# Reshaping a nanobody against a YbaB/EbfC family protein

The target is a YbaB/EbfC family DNA-binding protein from Actinomycetes, and the binder is a 114-residue nanobody.

Target sequence: MSGPGTSLAASLLARVRKQRDLMQSLAEHTAAVSVRVTSRDQSVSAEVDAHGALSGLWLGSSAARLGADVLAKLIVDTAQEAARHAMERHAFLFKEFNARMAELEKTPLTCWDGSTFVPGEDPDAEKDAREVAGSPEDPAK

Starting nanobody: QVQLVETGGGLVQPGGSLRLSCTASGFTLGDPSTTWYRQAPGKQRELVAVIDSEYEITNYTDSVRGRFTISRDNTKNMVYLQMNSLKPEDTAVYYCNVFLGDSWGQGTQVTVSS

The site lies mainly on two helical stretches of the target, L22 to A32 and H85 to R100, with a strand just after the first. It mixes hydrophobic side chains, such as L26, L93 and F97, with charged ones, such as E28, R89 and R100.

Numbering is sequential along each chain and follows no antibody scheme. Each round alters the parent, the best design so far. All structures and binding outcomes here are computed predictions, not laboratory observations.

## Round 1: L100→I

The L100→I variant is predicted to lose much of its affinity for the target. In the parent, this CDR3 leucine nestles against target L22, E96, F97 and R100, while its backbone hydrogen-bonds to target S25 and R100. With isoleucine, no reliable pose emerges, perhaps because branching next to the backbone spoils the fit. Leucine stays.

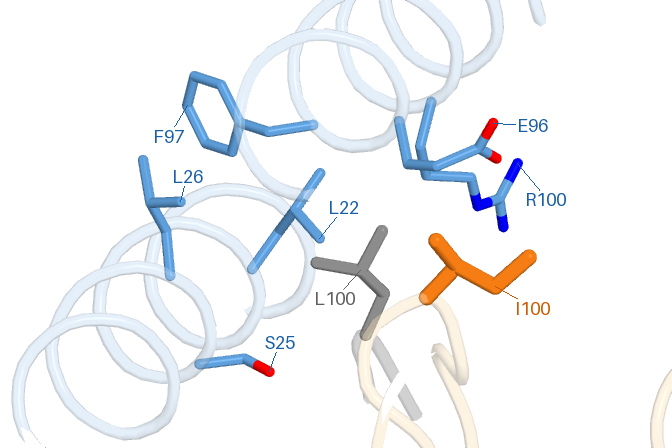
L100→I among target L22, S25, F97 and R100, with the old side chain gray, the new one orange and target residues blue. Each close-up shows one of several predicted models, with close polar atoms joined by dashes; the text counts only contacts that most of the models share.

## Round 2: T35→F and N59→Q

Adding T35→F and N59→Q should make predicted binding far weaker. The parent's T35, in CDR1, hydrogen-bonds to target H29, and its N59, in CDR2, to the backbone of target A32. Larger side chains may disrupt these bonds, but the variant cannot be placed confidently and neither change can be blamed alone. Both are dropped.

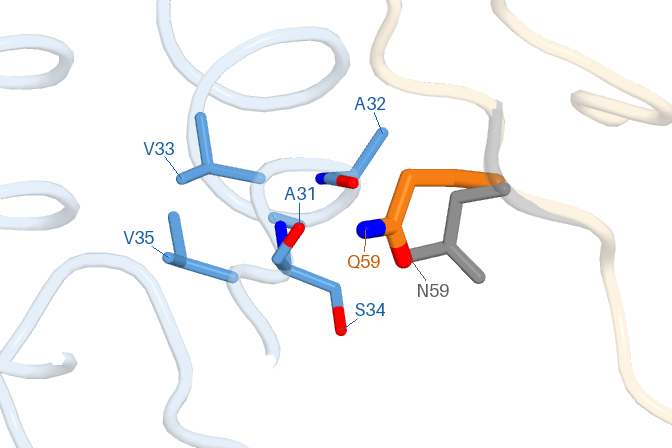
N59→Q near target A31 to V35, with the variant laid onto the parent's pose.

## Round 3: Y55→W

The way I see it, Y55→W is a non-event for predicted binding. The CDR2 tyrosine only grazes target H85 and E88, whereas tryptophan rests against target V35, H85 and R89 in a shifted pose. More contact need not mean a better design, and the parent stays.

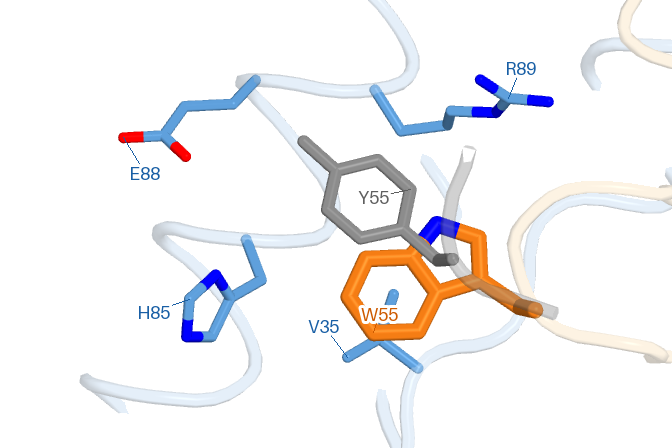
Y55→W beside target V35, H85, E88 and R89.

## Round 4: P32→Y

The P32→Y variant is expected to lose affinity. The CDR1 proline lies against target F92, and its backbone hydrogen-bonds to target R89. Tyrosine holds no lasting contact, and the bond from binder S33 to target H29 also disappears. Proline's rigidity may help position the loop, and it is kept.

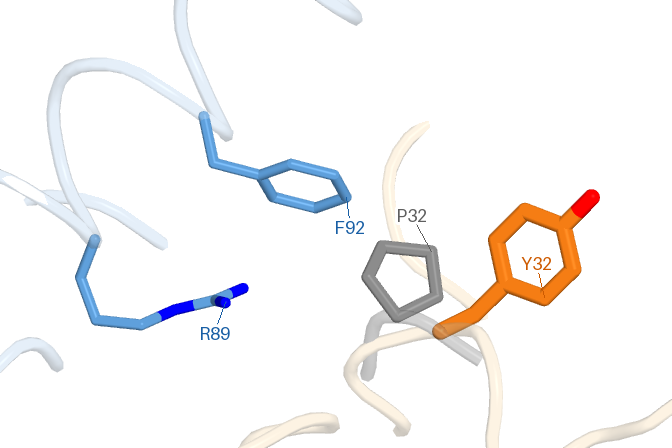
P32→Y beside target R89 and F92.

## Round 5: T35→Q and I57→Y

Introducing T35→Q and I57→Y should weaken modelled binding. The parent's T35 bonds to target H29, and its I57, in CDR2, touches target V35. The variant's pose is too uncertain to show what replaces those contacts, and the pair is discarded.

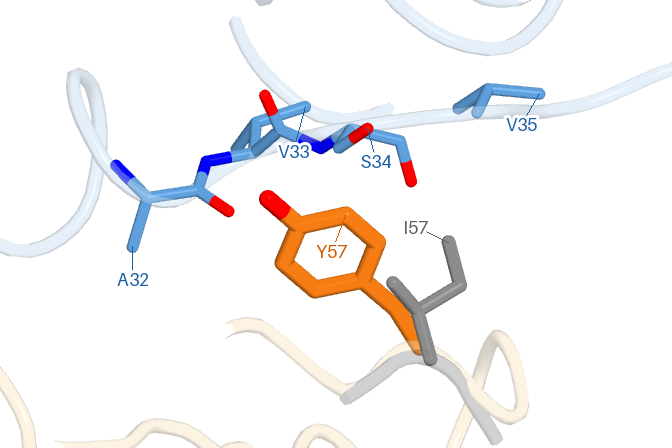
I57→Y near target A32 to V35, with the variant overlaid on the parent's pose.

## Round 6: L29→S and E54→Y

I read L29→S with E54→Y as a gain for predicted binding. Position 29, in CDR1, has no stable target contact before or after. In CDR2, Y54 leans on target R89, which the glutamate only brushed.

The pose also shifts. Binder D31 gains a salt bridge to target R89 and contact with target F92, binder P32 loses its hold on both, and binder S33 switches its hydrogen bond from target H29 to R89. This rearrangement may explain the gain, though neither change earns sole credit. Both enter the parent.

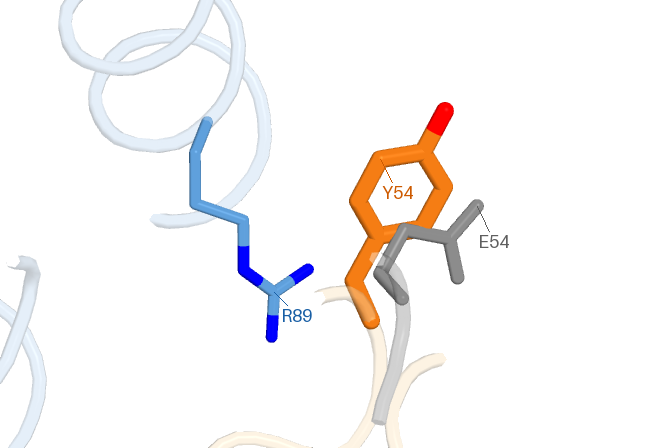
E54→Y beside target R89.

## Round 7: T35→N and L100→W

The variant carrying T35→N and L100→W is predicted to lose affinity sharply. It alters both the hydrogen-bond partner of target H29 and the leucine seated against target L22 and F97, and yields no dependable pose. Tryptophan may be too bulky, but asparagine could contribute as well. The parent stands.

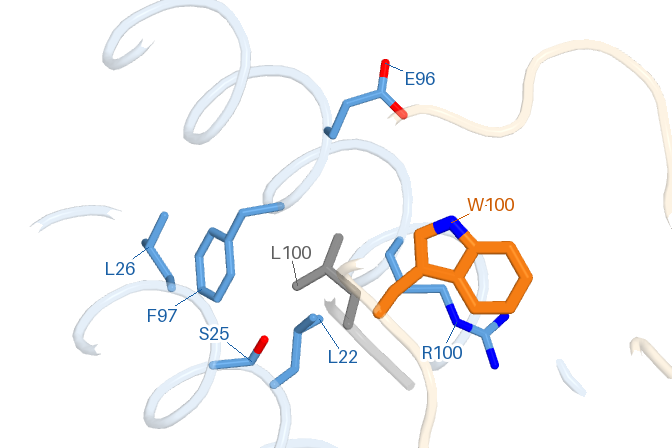
L100→W among target L22, S25, F97 and R100.

## Round 8: Y54→G

Putting Y54→G into the binder should leave predicted binding about the same. Glycine gives up nearly all of the ring's contact with target R89. This suggests that round 6 owes more to removing the glutamate, or to L29→S, than to the ring. The parent keeps Y54.

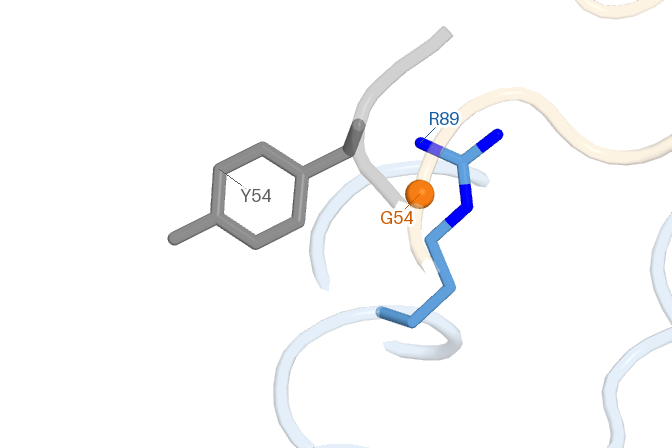
Y54→G beside target R89.

## Round 9: D52→N and Y54→R

To my eye, D52→N with Y54→R is a loss for predicted binding. In CDR2, neutral N52 forfeits the aspartate's salt bridge to target R89, and R54 finds no steady partner. Since the Y54 ring seems dispensable, the likely causes are the missing bridge, a new positive charge near the target's arginine, or both. Neither change is kept.

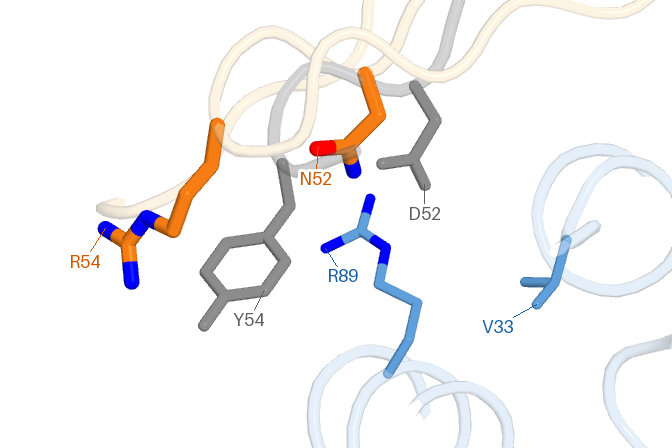
D52→N and Y54→R near target V33 and R89.

## Round 10: T58→A

The T58→A variant is predicted to gain affinity. Neither residue at this CDR2 position consistently touches the target, so contacts do not explain the result. A58 joins the parent.

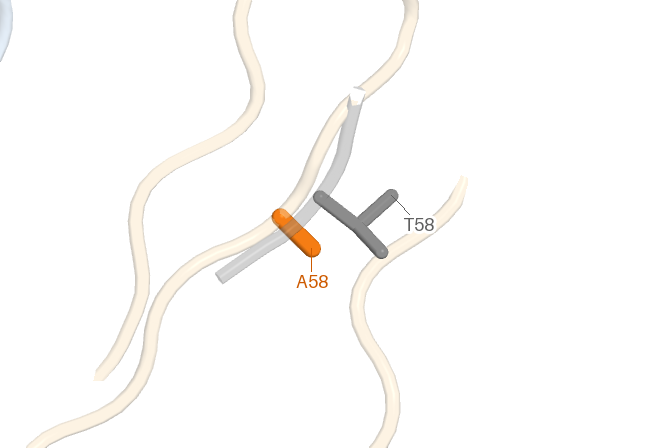
T58→A, with no target residue close enough to be drawn.

## Round 11: S33→W and V50→M

Adding S33→W and V50→M should make computed binding weaker. In CDR1, tryptophan trades serine's hydrogen bond to target R89 for packing against target H29, R89 and L93. In CDR2, methionine touches target H29 and A32, as valine does.

Elsewhere, binder N59 and L100 gain hydrogen bonds, but Y54 slips off target R89 and Y55 off target V35. The added bulk may unsettle the fit, and the parent is retained.

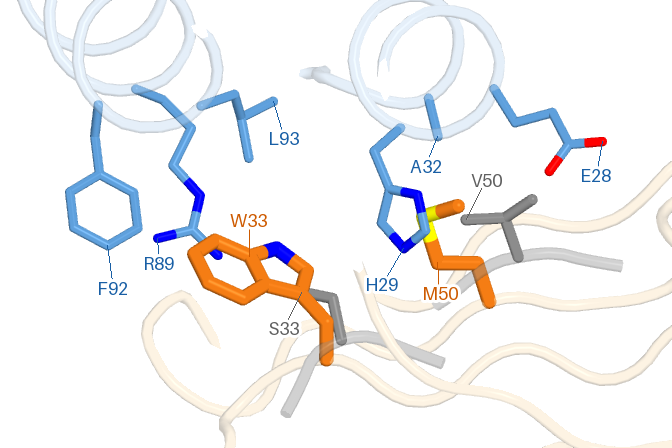
S33→W and V50→M among target H29, A32, R89 and L93.

## Round 12: I57→S

As I see it, I57→S is a large gain for predicted binding. In this parent, the CDR2 isoleucine merely skims target A32 and S34. Serine hydrogen-bonds to the backbone of both and sits against S34. A small hydroxyl side chain probably suits this exposed backbone better than a hydrocarbon.

Binder N59 also gains contact with target A31, and binder L100 gains packing and a backbone hydrogen bond with target R100. S57 is carried forward.

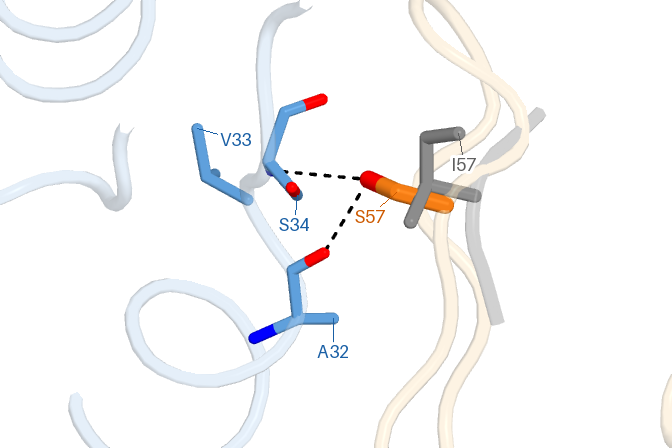
I57→S beside target A32, V33 and S34.

## Round 13: F99→Y

The F99→Y variant is expected to keep roughly the parent's affinity. Either CDR3 ring lies against target S25, L26, H29 and L93. Tyrosine adds a hydrogen bond to the backbone of target L93, which may only repay the cost of stripping water from its hydroxyl. F99 stays.

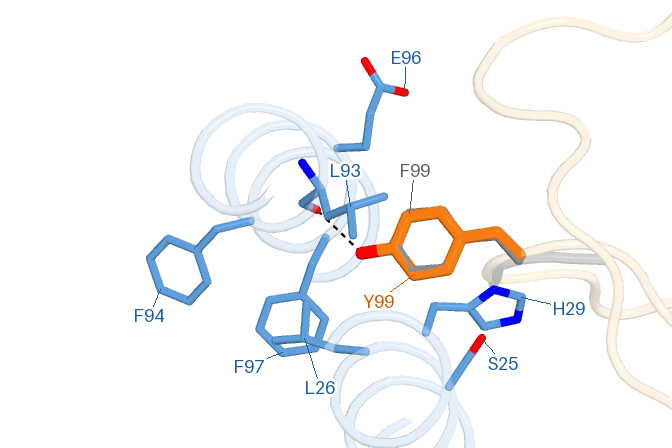
F99→Y among target S25, L26, H29 and L93.

## Round 14: Y54→W and F99→Y

Combining Y54→W and F99→Y should make little difference to modelled binding. Binder Y99 repeats its extra bond, while W54 reaches beyond target R89 to E88 and F92. Binder S53 gains a hydrogen bond to target R89, but binder D31 loses contact with target F92. These exchanges may cancel out, and the parent is unchanged.

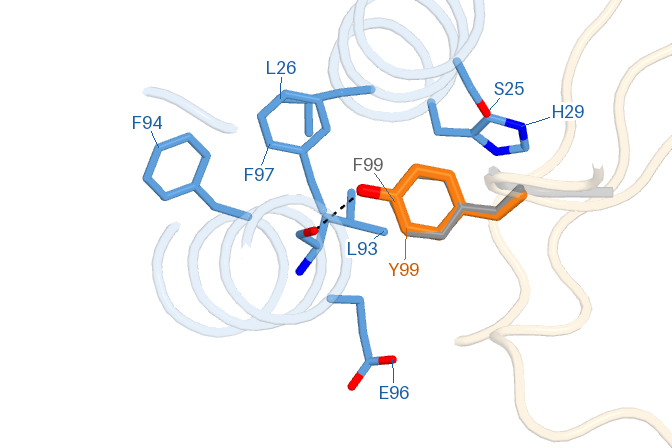
F99→Y in the double variant, near target L26, H29, L93 and F97.

## Round 15: D52→V

I take D52→V to be a large loss for predicted binding. Valine touches target A32, V33 and R89 but cannot form the salt bridge. Binder Y55 gains contact with target H85, while binder N59 leaves target A31. This single change suggests that packing cannot replace the charge pair, consistent with round 9. D52 stays.

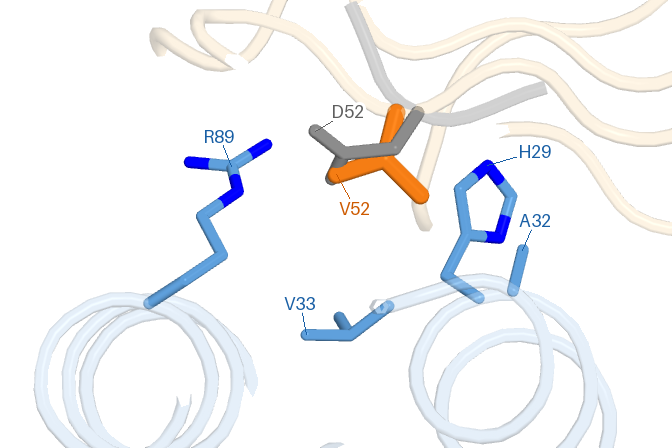
D52→V among target H29, A32, V33 and R89.

## Round 16: D31→L and D52→F

The variant with D31→L and D52→F is predicted to lose a great deal of affinity. Both aspartates give up their salt bridges to target R89. Binder L31 makes no stable contact, and F52 settles against target H29, A32 and V33 in a shifted pose.

Binder S57 and N59 find new hydrogen bonds, but binder S33 and V50 lose contacts. Removing the arginine's charge partners is the likely cause of the drop, and both changes are rejected.

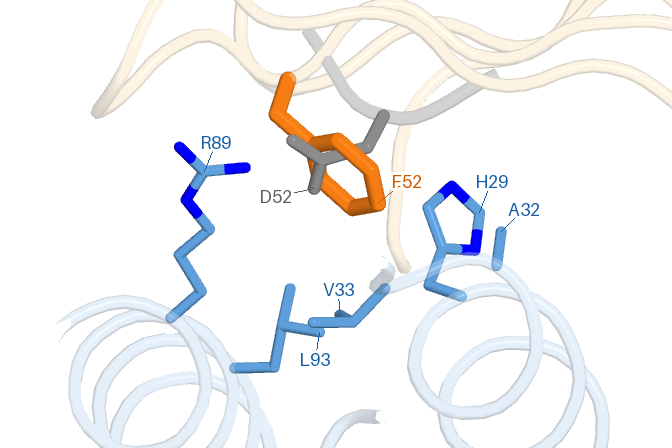
D52→F among target H29, A32, V33, R89 and L93.

## What this target wants from a binder

The best design carries L29→S, E54→Y, I57→S and T58→A. Its predicted binding is far better than the starting nanobody's, and its interface is modelled with confidence.

Final nanobody: QVQLVETGGGLVQPGGSLRLSCTASGFTSGDPSTTWYRQAPGKQRELVAVIDSYYESANYTDSVRGRFTISRDNTKNMVYLQMNSLKPEDTAVYYCNVFLGDSWGQGTQVTVSS

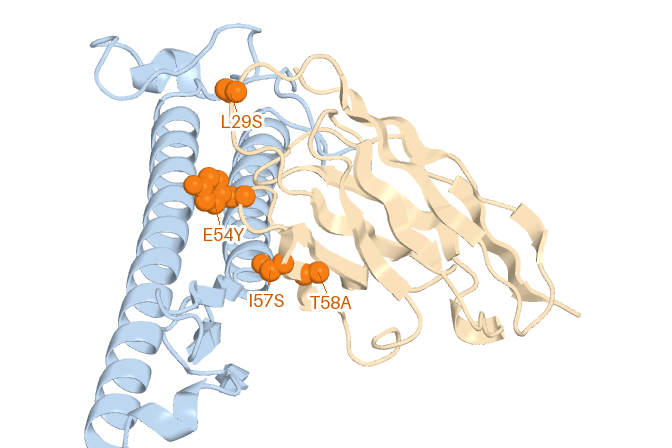
The final complex, with the target pale blue, the binder pale orange and side chains that differ from the start as orange spheres.

The predictions favor acidic partners for target R89, most clearly binder D52, supported by D31 and a hydrogen bond from S33. They favor a small hydrogen-bonding serine at binder position 57, against the backbone of target A32 and S34. In CDR3, they favor leucine at 100 and accept phenylalanine or tyrosine at 99 on the hydrophobic patch between the helices.

Binder T35 is worth keeping for its bond to target H29, although it is only ever changed alongside another residue. Framework Y37 and L47 meet target E28 but are untested. Alanine is favored at binder position 58 for no evident reason, and position 54 tolerates glycine, tyrosine or tryptophan.

The predictions argue against removing the binder's charge at 52, swapping its L100 even for isoleucine, replacing its P32 with tyrosine, or enlarging positions 33 and 50 together. Bigger rings at 54 or 55 add contact without improving predicted binding.